# Designing a nanobody against proteasome assembly chaperone 3

The target is proteasome assembly chaperone 3 from Auxenochlorella protothecoides.

Target sequence: MGDGPESFPVRSRSLKISIQSEPADVFVSRYTDRVLVVISQLASFGTVLSTQREQVLGRGSTFKVDTLLGDRANPMPELCARQLAQSAADAGCDLPLLICLGLRPSAATLAGMRELLDAVAQHNIW

Starting nanobody, numbered sequentially along the chain: QVQLVETGGGLVQPGGSLRLSCTASGFTGPIHLMTWYRQAPGKQRELVAVIILVFDETNYTDSVRGRFTISRDNTKNMVYLQMNSLKPEDTAVYYCNVGFTDSWGQGTQVTVSS

This is the structural model for those sequences.
Amino acid sequence: MGDGPESFPVRSRSLKISIQSEPADVFVSRYTDRVLVVISQLASFGTVLSTQREQVLGRGSTFKVDTLLGDRANPMPELCARQLAQSAADAGCDLPLLICLGLRPSAATLAGMRELLDAVAQHNIW
Amino acid sequence: QVQLVETGGGLVQPGGSLRLSCTASGFTGPIHLMTWYRQAPGKQRELVAVIILVFDETNYTDSVRGRFTISRDNTKNMVYLQMNSLKPEDTAVYYCNVGFTDSWGQGTQVTVSS
């Protein structure tokens, strides 16, 4: 079920991908000044993060990643968010992201993250 | 411009309940996510509850899990926060938000005092 017609100022896309042999629902909604990204596997999402490009004097730009909800002791969600922000920027989208992640333990690993990022690039969801 | 109006706050004893309401207007396009934040005096605003409307999924910060419930009226542009078993540490101004907007309402004060 689509989230709205293409004539709305908000653009959105829903798709289903596979991460570590388990399905994941992906929803991306682009607003004028930000992008909502939801990646959820069968269960509720556990982590909410925001990303924002910031300029570092003399070193170009980087991404500030804030965990708004979830376990901050686990570094994988913040790494995933940073890589998603970079993937969006590489595809020409330099807007702040709000990212809701609900990954199974097998997907919340370096291998699962690699599969997720490959799928994001393959589908060009940005 | 997005406008957010929070209502339902008040003074309540520990263990009591309140139901907060949020009305959003001026938003262009469909609303896919709604949130509640709170800000206690001298603290930064913190995310309390999220509802992802496209998947009807919710989550909460750990300190309120099992006590607070975020919900939406599908026929109205409203979101609610049912707050049960309130504790003094829940005392704060509560704000709702839609999407990522930098626009905030005035919030609604919740005070839990014995």

All structures and binding outcomes here come from computation, not measurement.

## G29E + I52Q

What happens when the binder gains a glutamate in CDR1 and a glutamine in CDR2?

Result: The design is predicted to bind more tightly than the start. G29 has no steady contact, whereas E29 lies against target Y31. Q52 keeps the isoleucine's contacts with target V38 and F45 but loses target C100. Nearby, binder E57 now touches target S44, and binder N59 hydrogen-bonds to the backbone of target G46. Neither replacement can be credited alone, and both enter the working design.

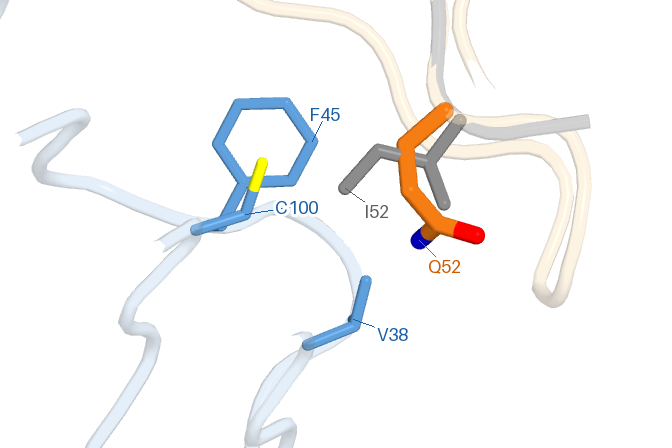
I52Q beside target V38, F45 and C100, with the old side chain gray, the new one orange and target residues blue. Only one of the repeated predictions is pictured each time, with dashes for its possible hydrogen bonds; the text follows the consensus of the predictions, so the two can differ.

## G99N

How does an asparagine fare in place of this CDR3 glycine?

Result: Predicted binding is tighter. G99 has no lasting contact, but N99 rests against target Y31 and hydrogen-bonds through its backbone to target R34. Binder H32 also reaches target L36. The new side chain probably helps seat CDR3, and it is carried forward.

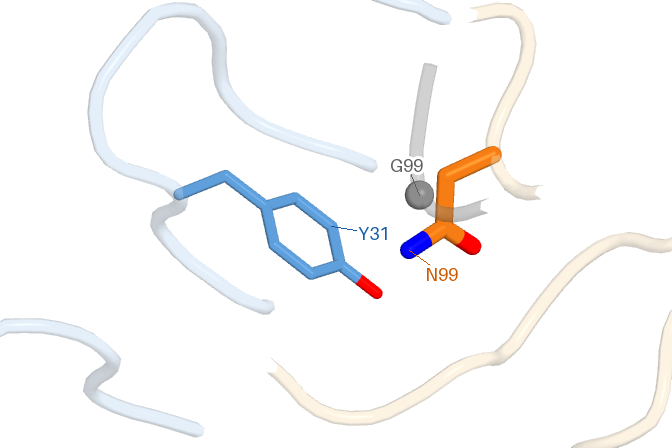
G99N with target Y31.

## F55I

Can isoleucine stand in for phenylalanine in CDR2?

Result: The design is predicted to bind far more weakly. F55 spans target D25, F27, V38 and S40, all on strands, and with I55 the binder has no reliable placement. Being hydrophobic is apparently not enough, perhaps because a branched chain cannot cover this surface as a flat ring does. F55 stays.

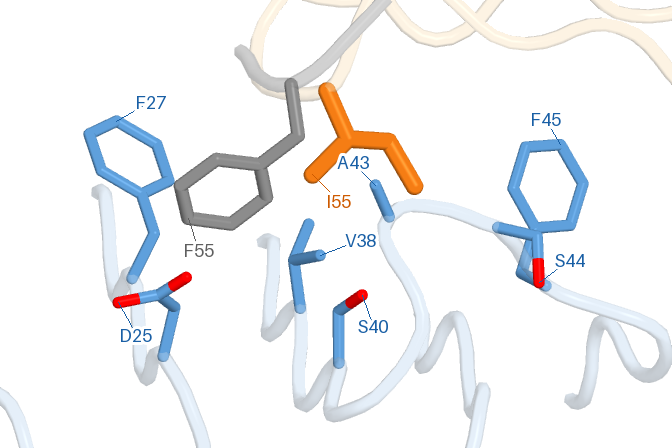
F55I with target D25, F27, V38, S40, A43, S44 and F45.

## Q52Y + F55R

What if CDR2 takes a tyrosine at 52 and an arginine at 55?

Result: Much weaker binding is predicted. In the working design, Q52 touches target V38 and F45, with F55 alongside on target V38 and F27. With both replaced, the model cannot settle on a bound arrangement. Crowding by tyrosine or loss of the phenylalanine could be responsible, and neither replacement is kept.

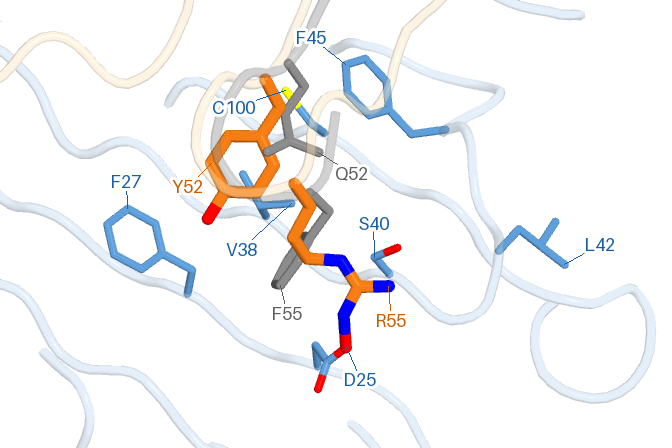
Q52Y + F55R with target D25, F27, V38, S40, L42, F45 and C100.

## E57L

What follows from trading a charged CDR2 side chain for a hydrophobic one?

Result: This design is predicted to bind more tightly. E57 hydrogen-bonds to target S40 and lies along the target loop of A43, S44 and F45. L57 gives up the bond but keeps the loop contacts. Binder V50 gains target L69, while binder L33 loses target L36. Leucine probably suits the alanine and phenylalanine better than a charge that is costly to remove from water. L57 joins the working design.

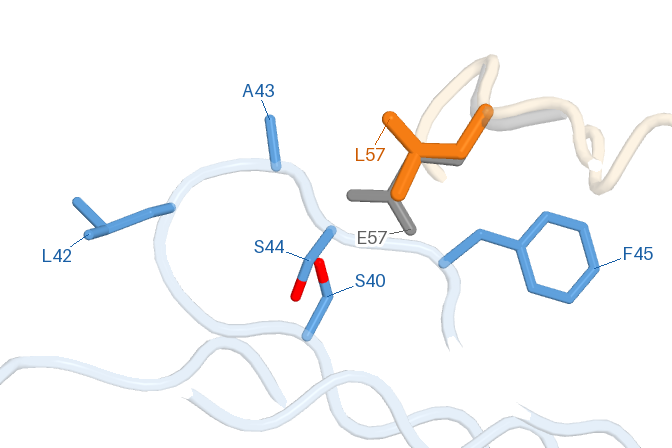
E57L with target S40, L42, A43, S44 and F45.

## E29V + H32I

How does CDR1 respond when two polar residues become hydrophobic?

Result: The design is predicted to bind much more weakly. In the working design, E29 hydrogen-bonds to the side chain and backbone of target T32, and H32 hydrogen-bonds to target Y31. V29 still touches target Y31, and I32 still touches target F27 and L36, but those bonds vanish. The binder shifts, separating its V50 from target L69 and breaking the backbone bond from its N99 to target R34. The polar contacts may hold CDR1 in position, though the two effects cannot be separated. The pair is dropped.

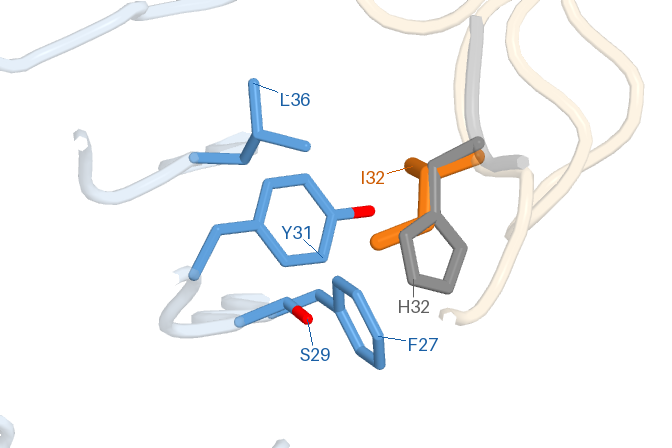
H32I with target F27, S29, Y31 and L36.

## E29M

Binder E29 sits near another negative charge, target D33. What does neutral methionine do here?

Result: Binding is predicted to be weaker. M29 removes the like-charge pairing and touches target V10 and Y31, but it forms no hydrogen bonds to target T32. Binder P30 also loses its backbone bond to target Y31. These bonds seem to outweigh any repulsion, so E29 remains.

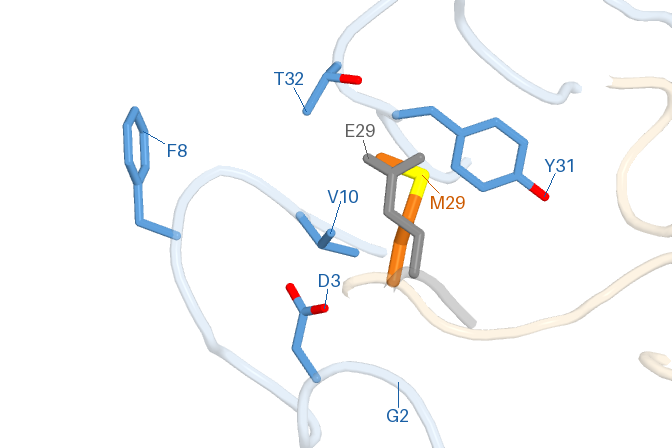
E29M with target G2, D3, F8, V10, Y31 and T32.

## P30W

What does a bulky tryptophan do at the next CDR1 position?

Result: Predicted binding is about the same. The backbone bond from P30 to target Y31 gives way to contact between W30 and target V10, while binder N99 gains a hydrogen bond to target Y31. The gains and the loss may cancel. The working design keeps P30.

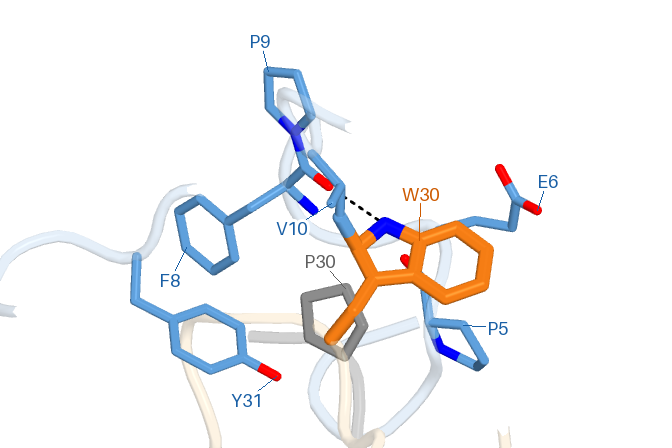
P30W with target P5, E6, F8, P9, V10 and Y31.

## L57N + F100M

What comes of an asparagine in CDR2 together with a methionine in CDR3?

Result: The pair is predicted to bind far more weakly. N57 keeps the leucine's loop contacts and adds hydrogen bonds to target S40 and the backbone of target L42 and A43. M100 preserves the phenylalanine's contacts with target R34, V48, L68 and L98. Elsewhere, binder N59 gains a bond to the backbone of target F45, but binder L33, V50 and N99 lose their links to target C100, L69 and R34, respectively. Added hydrogen bonds do not guarantee a better design. Neither replacement is isolated, and both are discarded.

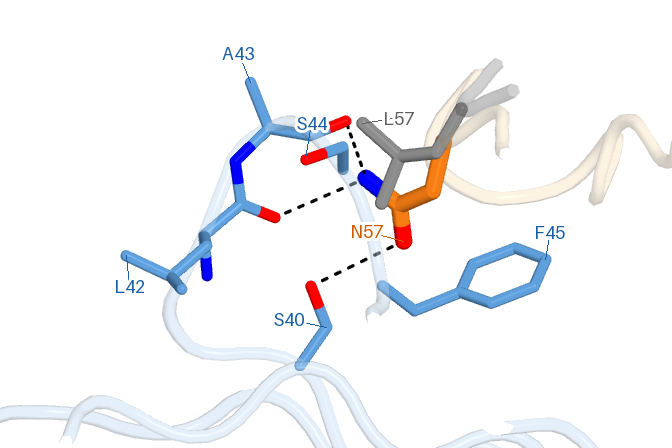
L57N with target S40, L42, A43, S44 and F45.

## N99D

How does the binder take a negative charge near target R34?

Result: Predicted binding is far weaker. N99 lies on target Y31 and bonds to target R34 through its backbone, whereas D99 leaves the complex without a dependable structure. Aspartate has almost the same shape, so its charge or the loss of the amide's hydrogen-bond donor is the likely cause. N99 is retained.

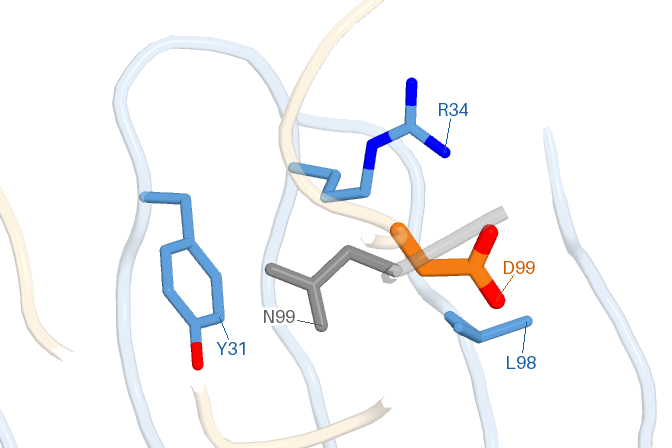
N99D with target Y31, R34 and L98.

## Q52T

Does a shorter polar side chain serve at CDR2 position 52?

Result: The design is predicted to bind much more weakly. T52 touches target V38 and F45 just as Q52 does, so its own contacts do not explain the drop. Binder L33 trades target L98 and C100 for target L36, binder H32 loses target L36, and binder F55 gains target V26. The replacement may disturb how neighbouring CDR1 sits. Q52 stays.

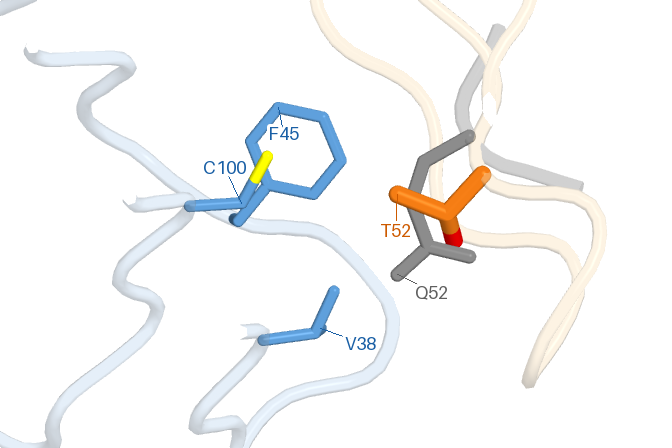
Q52T with target V38, F45 and C100.

## V54P

What is the effect of a proline at this point in CDR2?

Result: A large loss of binding is predicted. V54 leans on target F27, and with P54 no trustworthy bound position emerges. Proline restricts the backbone and removes its amide hydrogen, which could distort the loop carrying binder F55. The working design keeps valine.

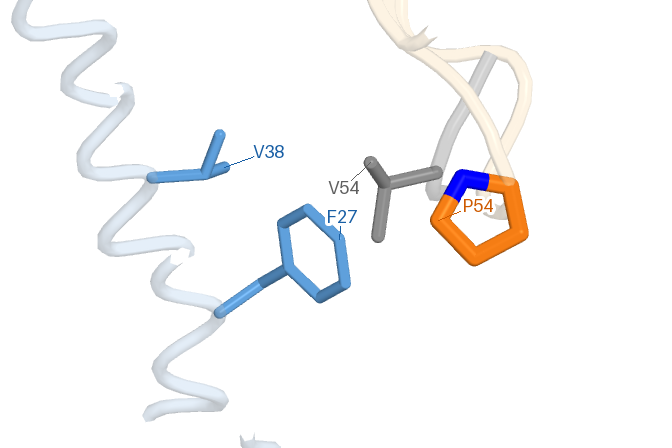
V54P with target F27 and V38.

## E29F

How does an aromatic ring at binder position 29 fare near target Y31?

Result: This design is predicted to bind far more weakly. F29 finds no stable partner, forfeiting the glutamate's contact with target Y31 and its bonds to target T32. Binder P30 loses its bond to target Y31, binder L33 swaps target C100 for L36, and binder F100 leaves target V48. As with methionine, a hydrophobic group seems a poor substitute for those hydrogen bonds. E29 is kept.

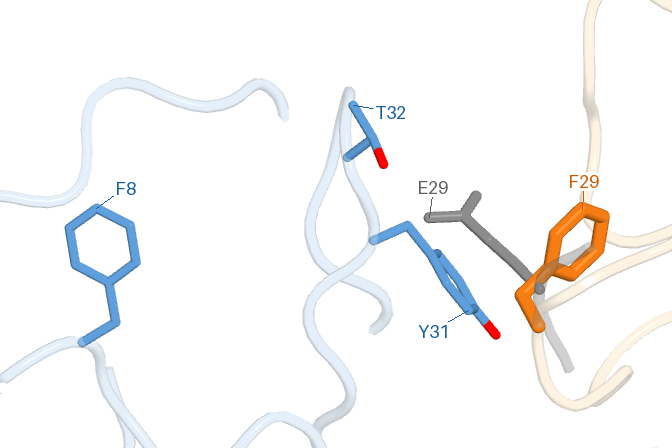
E29F with target F8, Y31 and T32.

## F55S

What if binder position 55 becomes small and polar?

Result: Much weaker binding is predicted, and the binder cannot be placed with any certainty. Serine is probably too short to cover target D25, F27, V38 and S40 as the ring does. F55 remains.

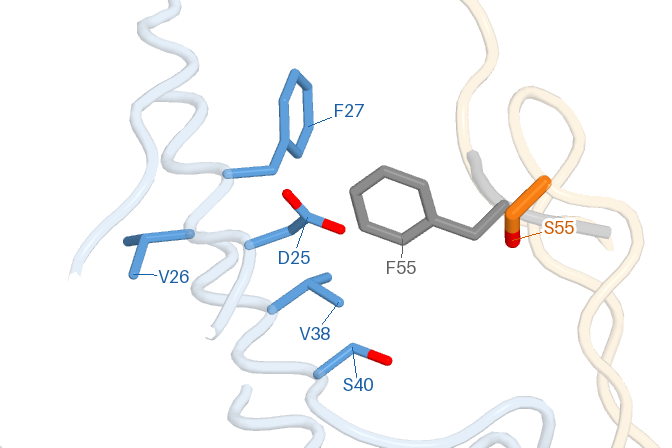
F55S with target D25, V26, F27, V38 and S40.

## T58I

What does isoleucine change at a CDR2 position on the edge of the interface?

Result: The design is predicted to bind more weakly. T58 only grazes target F45, and I58 only brushes target S44 and F45. Binder L33 gains target L36 and binder N59 bonds to the backbone of target F45, while binder V50 loses target L69. These mixed changes offer no clear explanation. T58 stays.

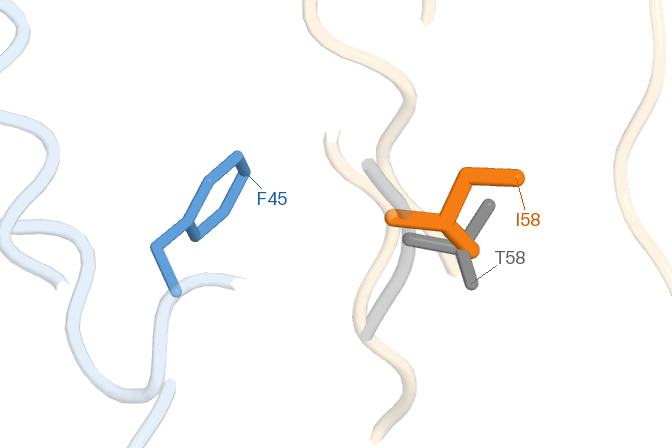
T58I with target F45.

## F55K

Binder F55 lies next to acidic target D25. How does a lysine do there?

Result: Predicted binding falls sharply. K55 does form a salt bridge with target D25, and binder L33 gains target L36, but the ring's contacts with target F27, V38 and S40 disappear. The charge pair apparently cannot repay that lost coverage, so the working design is unchanged.

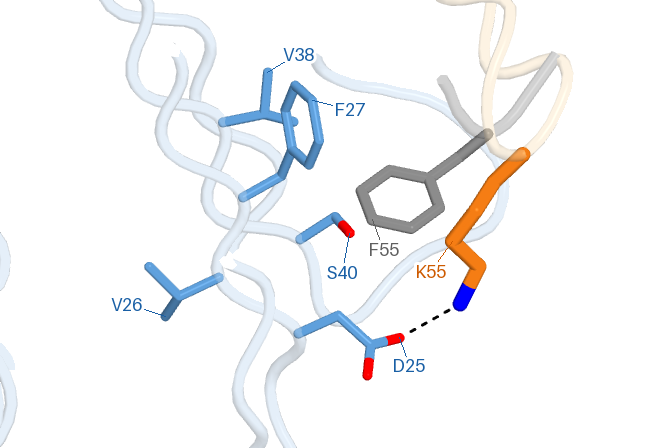
F55K with target D25, V26, F27, V38 and S40.

## F100N

What happens when the CDR3 phenylalanine becomes a smaller, polar asparagine?

Result: Binding is predicted to be essentially unchanged. N100 keeps the backbone bond to target R34 and contact with target L98, but lets go of target V48 and L68. The ring therefore seems dispensable. The gain and losses at binder L33, V50, N59 and N99 match those of L57N + F100M, so they alone cannot explain that design's drop. With no advantage to asparagine, F100 stays.

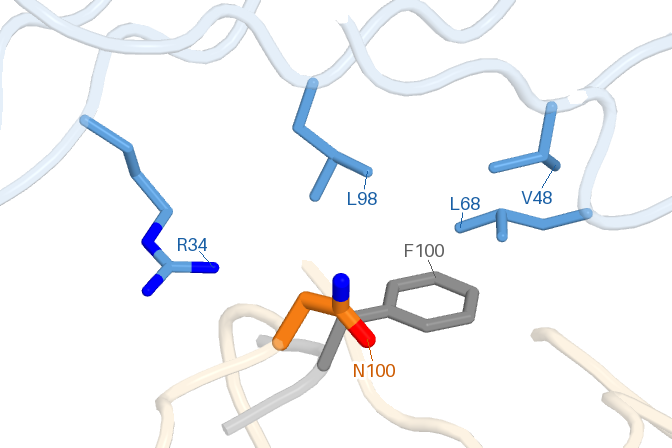
F100N with target R34, V48, L68 and L98.

## N99S

Can serine take over from asparagine in CDR3?

Result: The design is predicted to bind far more weakly. S99 retains the backbone bond to target R34 but does not reach target Y31. Binder L33 also loses target L98, and binder F100 loses target V48. Alongside glycine and aspartate, this suggests the position needs a neutral side chain long enough to meet the tyrosine. N99 is kept.

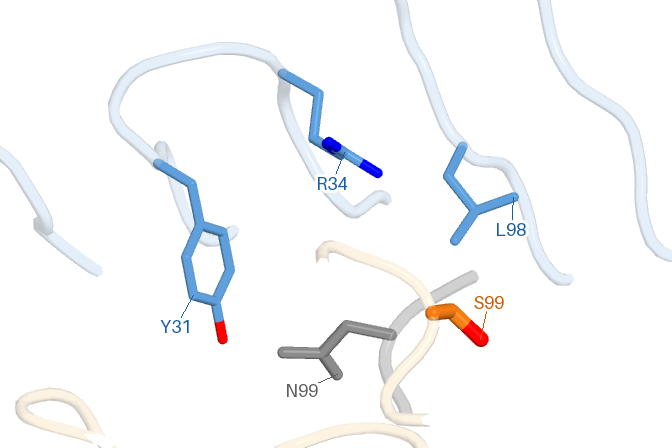
N99S with target Y31, R34 and L98.

## What this target wants from a binder

The best design carries G29E + I52Q + E57L + G99N. It is predicted to bind far more tightly than the start, with a confidently modelled interface.

Final nanobody: QVQLVETGGGLVQPGGSLRLSCTASGFTEPIHLMTWYRQAPGKQRELVAVIQLVFDLTNYTDSVRGRFTISRDNTKNMVYLQMNSLKPEDTAVYYCNVNFTDSWGQGTQVTVSS

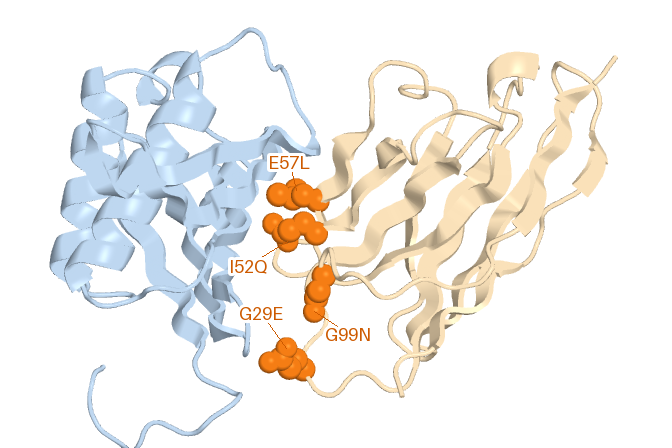
The whole final complex, with the target pale blue, the binder pale orange and side chains that differ from the start as orange spheres.

In CDR2, the predictions favor phenylalanine at 55 over the strand surface around target F27 and V38, with valine at 54 beside it. They favor glutamine over threonine at 52, against target V38 and F45, and hydrophobic leucine at 57 along the target loop from A43 to F45.

Around target Y31, they favor polar side chains: glutamate at binder 29, bonded to target T32, and neutral asparagine at binder 99. Binder H32 also bonds to target Y31, though it is never replaced alone. Binder L33, L47 and V50 add hydrophobic contacts, while positions 30 and 100 each tolerate a very different residue.

The predictions argue against removing the ring at 55, even for a salt bridge, and against proline at 54, isoleucine at 58, hydrophobic residues at 29, and aspartate or serine at 99.